How does a small protein grip a surface where acidic side chains, which favor water, lie among nonpolar patches and an exposed strand edge? That is the problem posed by this site on the ribonuclease E inhibitor RraB from Bacillaceae. Nothing here is measured in a laboratory: structures and binding outcomes alike are computed predictions.

The target sequence, possibly one domain of the protein, is: MFFKKRKFPRDEDGDVLHALDKYGCDFSVEQTVEFVIDVPNEISGIQVLEVLKTEGYRCELDHDEEEEMWTVYCFNDMMLTYEGIVEIQNKLRDLVHPLDGEIDGWGVGLEE

The starting minibinder, 79 residues long, is: MSLVERIEEALRRAKAEGKEIVVLPVNEYVALVVTAEGRTFVLAFNRPFPLRDFSIPGKPLPSQREVFRRLRRERRRAQ

Predicted starting complex, target first:
Amino acid sequence: MFFKKRKFPRDEDGDVLHALDKYGCDFSVEQTVEFVIDVPNEISGIQVLEVLKTEGYRCELDHDEEEEMWTVYCFNDMMLTYEGIVEIQNKLRDLVHPLDGEIDGWGVGLEE
Amino acid sequence: MSLVERIEEALRRAKAEGKEIVVLPVNEYVALVVTAEGRTFVLAFNRPFPLRDFSIPGKPLPSQREVFRRLRRERRRAQ
């Protein structure tokens, strides 16, 4: 019996890429990846926005009024590779950590 | 039950409940999202979320980002 060889590391980033491969994601084209950055308040959120926009990222500050949470969503059109995902998360983390920003993952939506 | 049958049942249930979006987790990282208009898409996120179906009111029809925000909210509440 043949099993499909797993081509991604076994961590949270690799697990999602593996799942996307299983469901037919086209890795030969760019996808819009949403990187998630939690911030403690509006002031931190605005500072994170400013820094990320200066670095050339597209981003938006979101306020969940129901939960009283502030989030910066950072969007990147990119090829979905493990190394690319890790590299961008590390880069974002370095930029936002001094401003009390915390990376809370990334996601994609694939529409049929 | 086949994936097509799951989608059709989810759509019937959403319409019957007056809810327009059904989120059907496939595993910890991937969910199938079904809208009342019959659109489906796959949403993936690299932080685990609960393995239970849930519905979102859909007036106005939520974007993928709004569904993503809701998934993050549900994950936080489960922790």
């Amino acid at each position: 019996m043949f099993f499909k060889k797993r081509k991604f590391p076994r961590d949270e980033d690799g697990d999602v890429l593996h799942a996307l491969d299983k469901y037919g994601c086209d890795f030969s084209v760019e996808q819009t990846v949403e990187f998630v950055i939690d911030v403690p308040n509006e002031i931190s959120g605005i500072q994170v926005l400013e820094v990320l926009k200066t670095e050339g990222y597209r981003c938006e500050l979101d306020h969940d009024e129901e939960e009283e949470m502030w989030t910066v969503y950072c969007f990147n059109d990119m090829m979905l590779t493990y190394e690319g995902i890790v590299e961008i998360q590390n880069k974002l983390r370095d930029l936002v950590h001094p401003l009390d920003g915390e990376i809370d993952g990334w996601g994609v939506g694939l529409e049929e | 039950m086949s994936l097509v049958e799951r989608i059709e049942e989810a759509l019937r249930r959403a319409k019957a409940e007056g809810k327009e979006i059904v989120v059907l987790p496939v595993n910890e990282y991937v969910a199938l999202v079904v809208t009342a208009e019959g659109r489906t898409f796959v949403l993936a996120f690299n932080r685990p979320f609960p393995l239970r179906d849930f519905s979102i009111p859909g007036k106005p029809l939520p974007s993928q980002r709004e569904v993503f925000r809701r998934l993050r909210r549900e994950r936080r509440r489960a922790q």

Each design makes one or two swaps in the incumbent, the best binder so far, and is compared with it. Swaps carry forward only when a design becomes the incumbent.

What does L43F do to the binder's third strand, where Leu43 only grazes the target's Val108? Predicted affinity holds about level, and the starting design remains the incumbent. Phe43 rests against the target's Gly109, and the binder's Arg76 gains a salt bridge to target Asp64, but these contacts apparently add little.

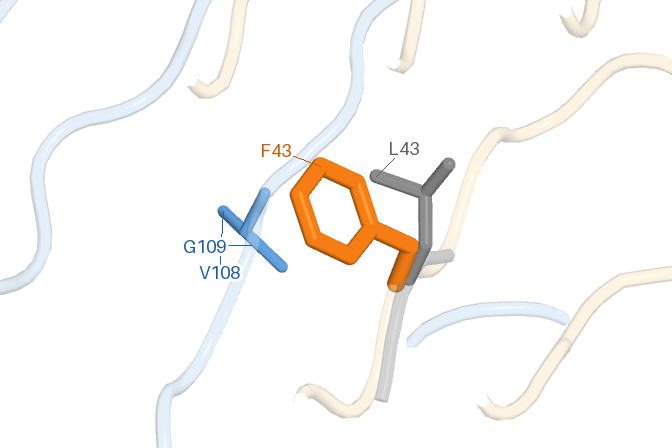
The L43F swap near target Val108 and Gly109, with the old side chain gray, the new one orange and target residues blue. Only one of the repeated predictions is pictured each time, with dashes for its possible hydrogen bonds; only those that persist from model to model count as bonds in the text.

How does Q64L fare in the binder's second helix, where Gln64 lightly brushes the target's Gly109? The design is predicted to bind better and becomes the incumbent. Leu64 settles against the target's Glu34, Gly107 and Val108. Leucine probably suits this spot because it can cover the strand surface without the cost of taking a polar amide out of water.

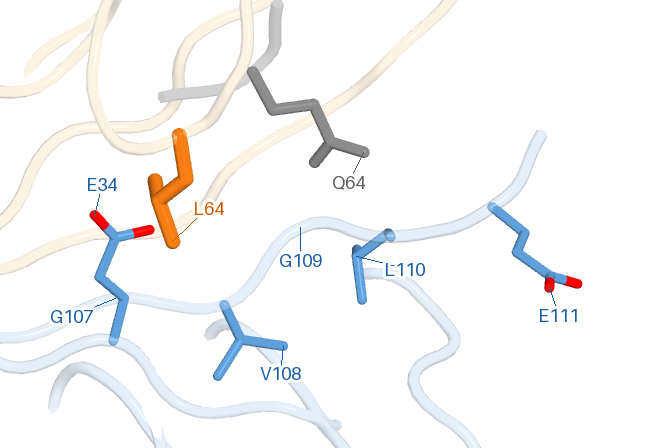
The Q64L swap with target Glu34 and the stretch from Gly107 to Glu111.

Does V26L matter in the binder's first strand, where Val26 has no lasting contact with the target? Predicted binding is essentially unchanged, so the swap is dropped. The longer Leu26 just reaches the target's Ala19, presumably burying too little surface to count.

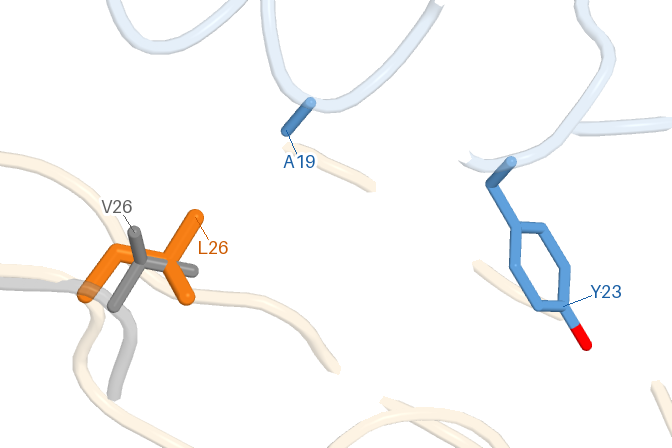
The V26L swap beside target Ala19 and Tyr23.

What follows from E37N, which removes a negative charge from a binder loop position that does not engage the target? Predicted affinity stays much the same, and the incumbent stands. Asn37 finds no partner either, suggesting that this charge matters little.

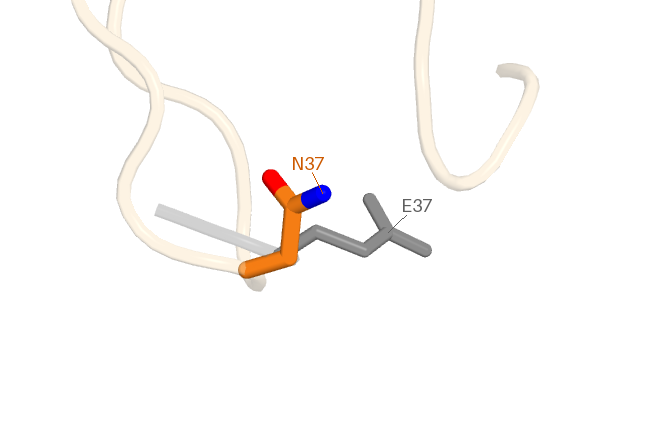
The E37N swap, with no target residue near enough to draw.

What happens when A44D and F68L come together? The binder's Ala44 shares a backbone hydrogen bond with target Trp106, while its Phe68 lies against target Val36, Trp106 and Gly107. Predicted affinity falls sharply, and both swaps are discarded. No reliable bound arrangement emerges, so new contacts cannot be described. A charge in the paired strand may be costly, as may the loss of the aromatic ring, but the effects cannot be separated.

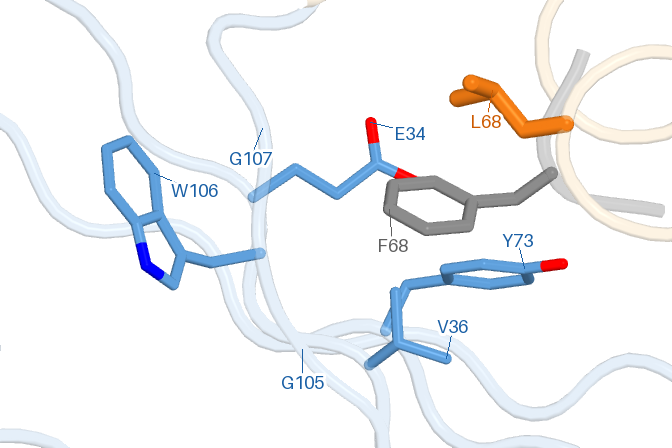
The F68L swap among target Val36, Tyr73, Trp106 and Gly107.

How does R75K compare, given that the binder's Arg75, in the second helix, forms a salt bridge with target Asp104? This design is predicted to bind worse and is set aside. Lys75 keeps the positive charge but makes no steady contact. Arginine's longer reach and broad guanidinium group probably let it hold a carboxylate that lysine misses.

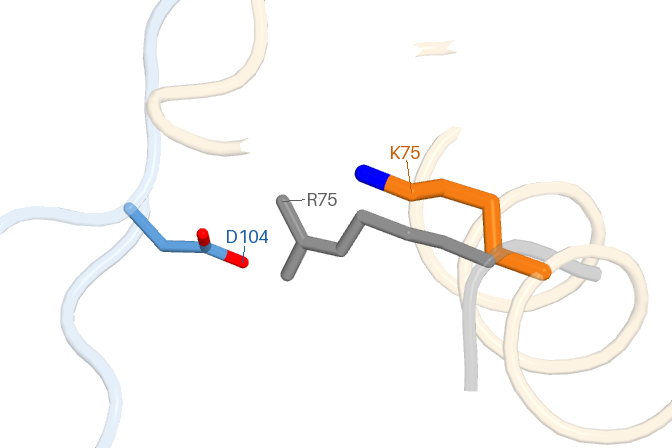
The R75K swap with target Asp104.

What comes of two histidines, V26H and F45H? The binder's Val26 has no steady partner, and its Phe45 skims target Asp104 and Gly105. Predicted affinity falls, leaving the incumbent in place. His26 packs against target Tyr23 and hydrogen-bonds to it, while His45 grazes target Val16, Asp104 and Trp106. However, the binder's Val42, Asn46 and Arg47 lose, respectively, packing with target Val16, a backbone bond to Asp104 and a salt bridge to Asp38. Those losses plausibly outweigh the gains.

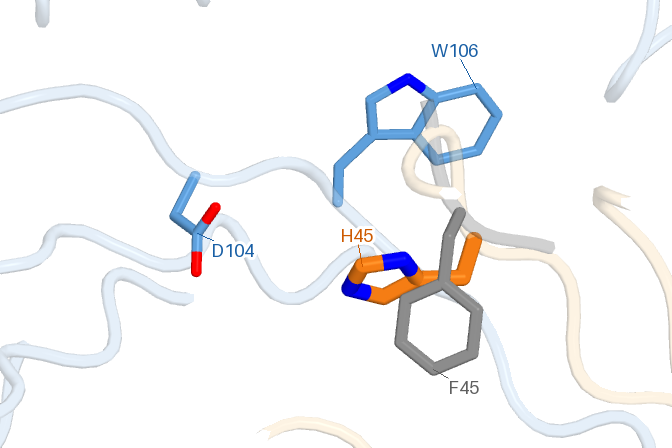
The F45H swap near target Asp104 and Trp106, with the old binder overlaid on the new pose.

How does the second helix respond to L64V and F68R? The binder's Leu64 covers target Glu34, Gly107 and Val108, and its Phe68 covers target Val36, Trp106 and Gly107. The pair is predicted to bind worse and is not kept. Val64 no longer reaches target Val108. Arg68 still meets target Val36 and adds salt bridges to Asp38 and Asp104 and a hydrogen bond to Tyr73. Yet the binder's Asn46 loses its hydrogen bonds to target Ile103 and Asp104, and its Arg47 loses target Asp38. The new arginine may be competing for partners already in use, while nonpolar packing shrinks.

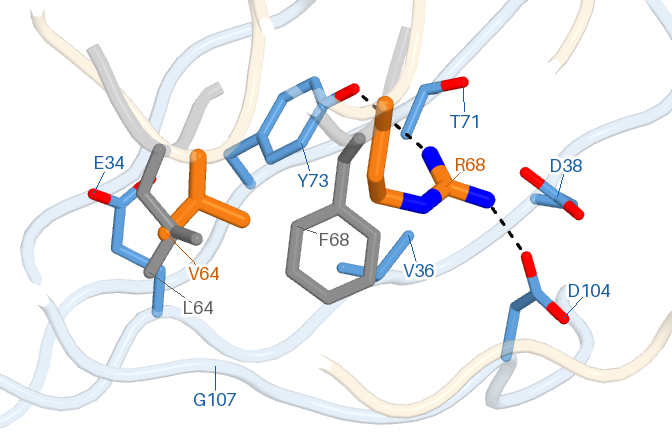
The F68R and L64V swaps among target Glu34, Val36, Asp38, Tyr73, Asp104 and Gly107.

What is the effect of E8R with N46D? The binder's Glu8 has no steady target contact, whereas its loop residue Asn46 hydrogen-bonds to the backbone of target Ile103 and Asp104 and rests on the latter. Predicted affinity falls, and neither swap survives. Arg8 engages nothing, and Asp46 keeps target Asp104 but loses Ile103. The binder's Arg47 and Arg77 also lose salt bridges. Aspartate lacks asparagine's side-chain hydrogen-bond donor and puts acid beside acid, a plausible cause, though E8R may contribute.

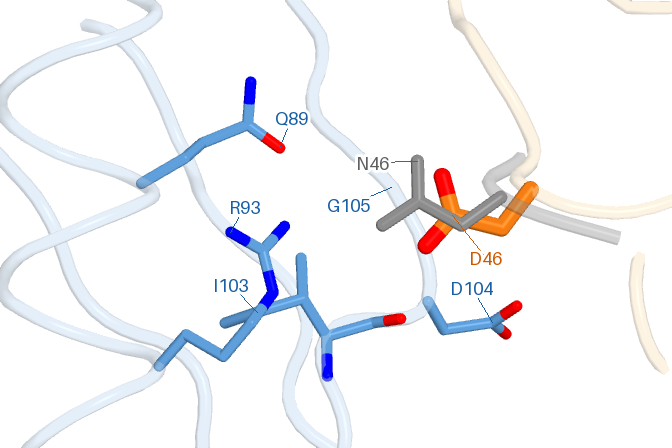
The N46D swap near target Gln89, Arg93, Ile103 and Asp104.

Where do L3F and E37R lead, with the binder's first-helix Leu3 leaning on target Tyr23 and its Glu37 unengaged? The design is predicted to bind about as well as the incumbent, which stays. Phe3 leans on the same tyrosine and Arg37 finds no partner, so either nonpolar side chain seems adequate at position 3.

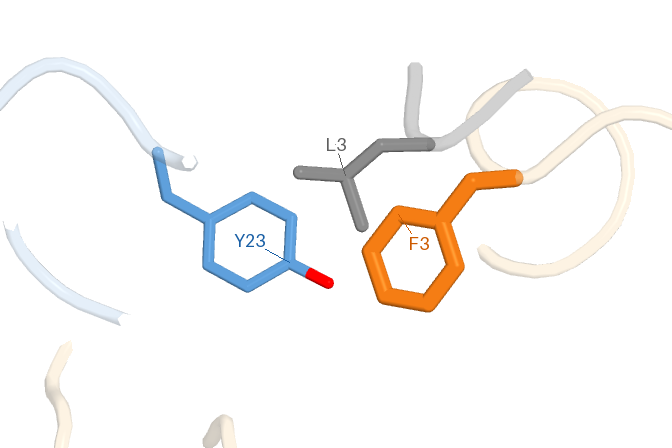
The L3F swap beside target Tyr23.

What do V4E and R69E do together? The binder's Val4 makes no lasting target contact, while its Arg69, in the second helix, forms a salt bridge with target Asp62. Predicted affinity rises, and both swaps enter the incumbent. Glu4 has no partner. Glu69 packs against target Tyr73 but sits near the like charge of Asp62, and the binder's Arg39 gains a hydrogen bond to the backbone of target Leu110. The contacts do not readily explain the gain. Glutamate might ease repulsion within this arginine-rich helix, but neither swap is tested alone.

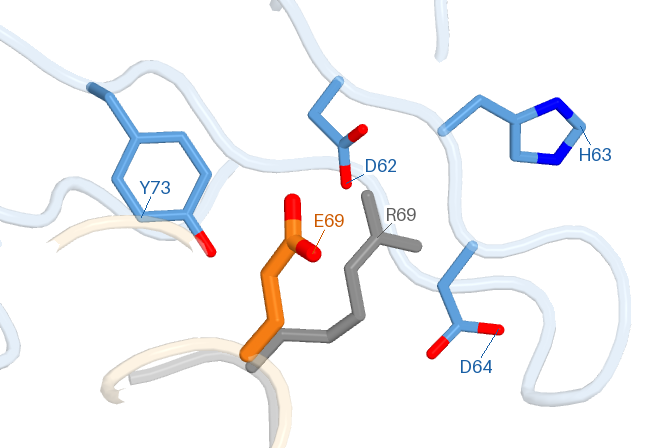
The R69E swap with target Asp62, His63, Asp64 and Tyr73.

How does the binder fare with T40V and G58V? Its third-strand Thr40 packs against target Leu110 and shares a backbone hydrogen bond with it, while its loop residue Gly58 is unengaged. There is no appreciable change in predicted affinity, and the incumbent holds. Val40 preserves both interactions, as fits a side chain shaped like threonine, and Val58 makes no steady contact.

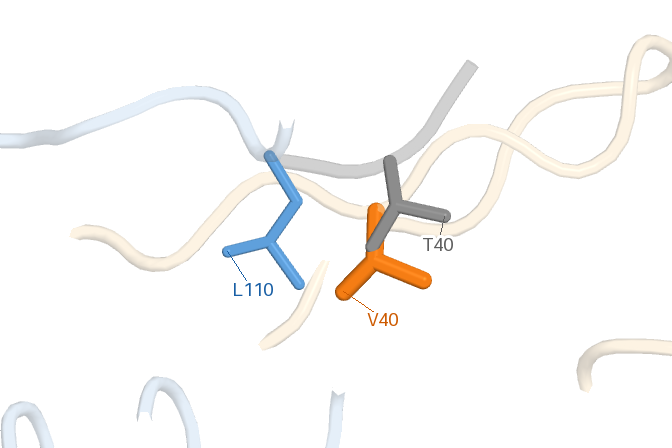
The T40V swap next to target Leu110.

What if T40V is paired with L51D? The binder's Thr40 again starts against target Leu110, and its loop residue Leu51 has no steady partner. This design is predicted to bind far better and takes over as incumbent. Val40 keeps the same contacts, and Asp51 makes none. Elsewhere, the binder's Arg72 and Arg77 gain packing against target Met69 and Glu67, respectively, while its Arg39 and Arg76 lose polar contacts. These shifts hardly explain so large a gain. The previous design points toward L51D, perhaps acting on loop shape, but G58V could have masked a benefit of T40V there.

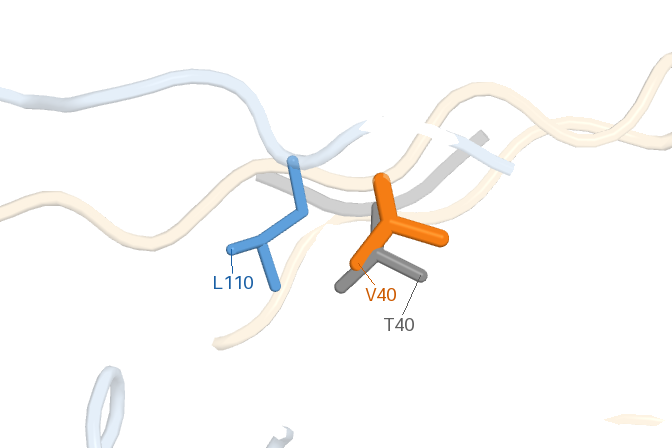
The T40V swap, shown with target Leu110.

What results from G58V and R70L, when neither the binder's Gly58 nor its second-helix Arg70 steadily touches the target? Predicted affinity falls steeply, and the pair is rejected. Neither new side chain engages the target, and the binder even gains contacts through Ile7 and Arg39, so the interface offers no explanation. The loop or helix may be disturbed internally.

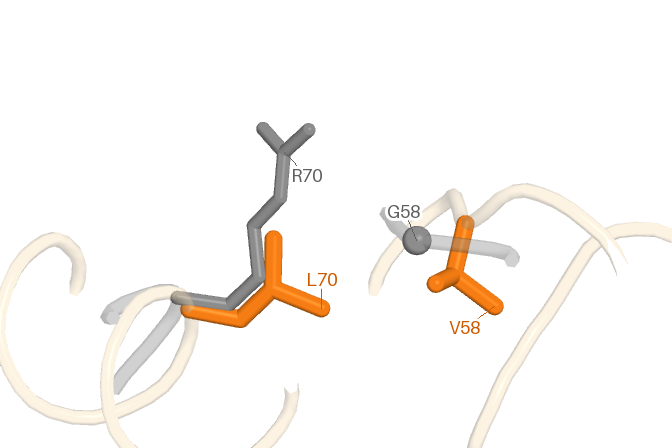
The G58V and R70L swaps, with no target residue within drawing range.

How do V40K and R72P play out? The binder's Val40 pairs with target Leu110, while its Arg72 bridges to target Asp38 and Asp104, packs against Met69 and Thr71, and hydrogen-bonds to Thr71. The design is predicted to bind far worse and is dropped. Lys40 makes its backbone bond with target Glu112 instead, Pro72 holds nothing, and the binder's Arg73 loses its bridges to target Asp64 and Glu66. Proline removes the charge and probably distorts the helix, although the altered strand pairing may also hurt.

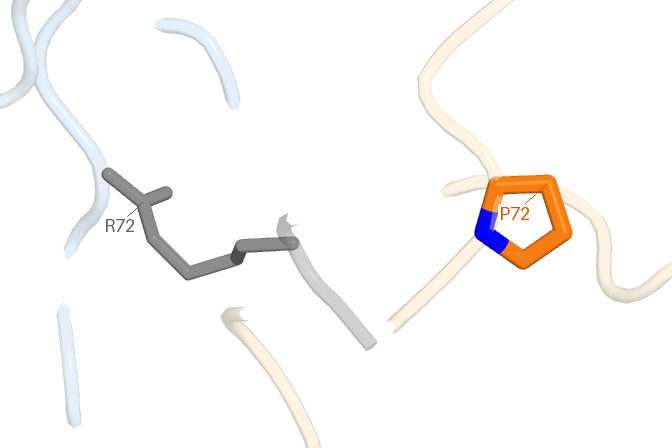
The R72P swap, with the old binder overlaid on the new pose and no target residue close enough to draw.

What about V40M with L43V, both in the third strand? The binder's Val40 sits against target Leu110, and its Leu43 brushes target Val16, Trp106 and Gly107. Predicted affinity scarcely moves, so the incumbent remains. Met40 retains the packing and backbone bond, and Val43 still brushes target Trp106 and Gly107. Backbone pairing seems to matter more here than the exact nonpolar side chain.

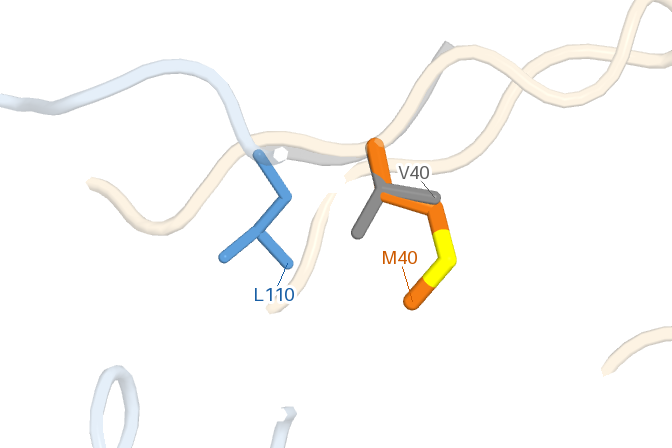
The V40M swap beside target Leu110.

What does D53E change by lengthening the binder's Asp53, a loop residue with no steady target contact? Predicted affinity falls a long way, and aspartate stays. Glu53 has no target partner either. The binder's Arg72 and Arg77 lose packing against target Met69 and Glu67, while its Ile7 and Arg76 gain contacts. This mixed picture leaves the size of the loss unexplained, though the shorter aspartate may help set the loop's shape.

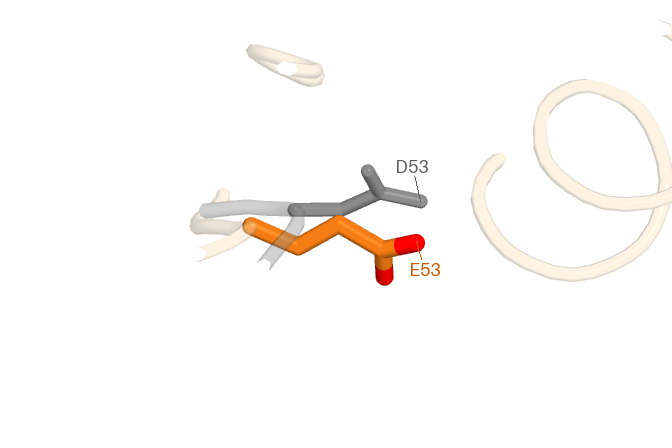
The D53E swap, with no target residue near enough to show.

How does L43V combine with R72H? The binder's Leu43 touches target Val16, Trp106 and Gly107 lightly, whereas its Arg72 holds target Asp38, Asp104, Met69 and Thr71. The combination is predicted to bind much worse and is not adopted. Val43 keeps the light contacts. His72 packs against target Met69 and Asp104 and hydrogen-bonds to the latter, but the salt bridges vanish. Since L43V is tolerated alongside V40M, the shorter, mostly neutral histidine is the likelier cause.

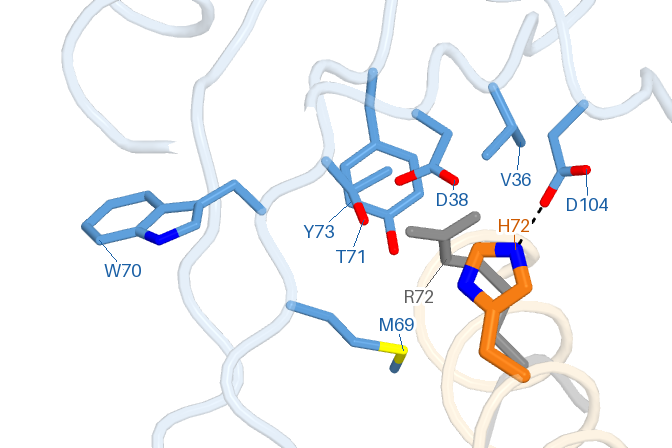
The R72H swap among target Asp38, Met69, Thr71 and Asp104.

The best design overall carries V4E, T40V, L51D, Q64L and R69E, and is predicted to bind far better than the start, with a confidently modelled interface. Its sequence is: MSLEERIEEALRRAKAEGKEIVVLPVNEYVALVVTAEGRVFVLAFNRPFPDRDFSIPGKPLPSLREVFERLRRERRRAQ

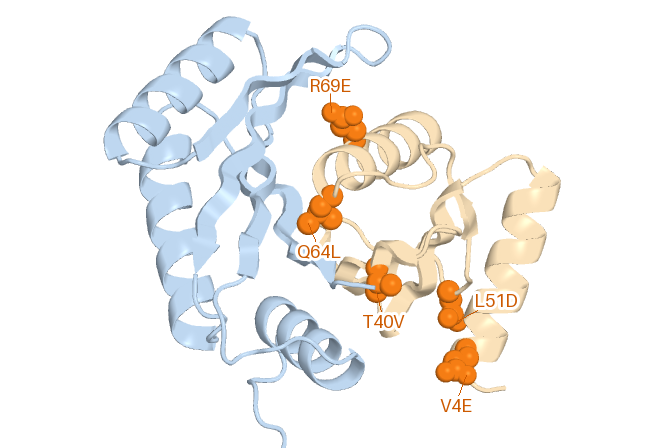
The whole final complex, with the target pale blue, the binder pale orange and side chains that differ from the start as orange spheres.

The predictions favor a binder that pairs a strand with the target's strand edge. Binder positions 40, 42, 44 and 46 make backbone hydrogen bonds to target Leu110, Val108, Trp106 and Asp104, respectively. Uncharged side chains suit this stretch: valine or methionine at 40, valine at 42, alanine at 44 and asparagine at 46. Nonpolar packing comes from leucine at 64, over target Glu34, Gly107 and Val108, and phenylalanine at 68, over target Val36 and Trp106. Binder positions 3 and 43 accept more than one nonpolar shape.

For the target's acids, the predictions favor well-placed arginines: binder Arg72 for Asp38 and Asp104, and Arg75 for Asp104, where even lysine falls short. The binder's Arg73 and Arg77, never varied, meet the acidic region around target Glu66. Positive charge is not favored everywhere, however, since the best design has glutamate at 69.

The models argue against charges in the paired strand and against replacing the binder's Phe68 or Arg72, although that evidence comes from paired swaps. They also favor keeping the binder's Asp51, Asp53, Gly58 and Arg70, because positions with no steady target contact can still weigh heavily on predicted affinity.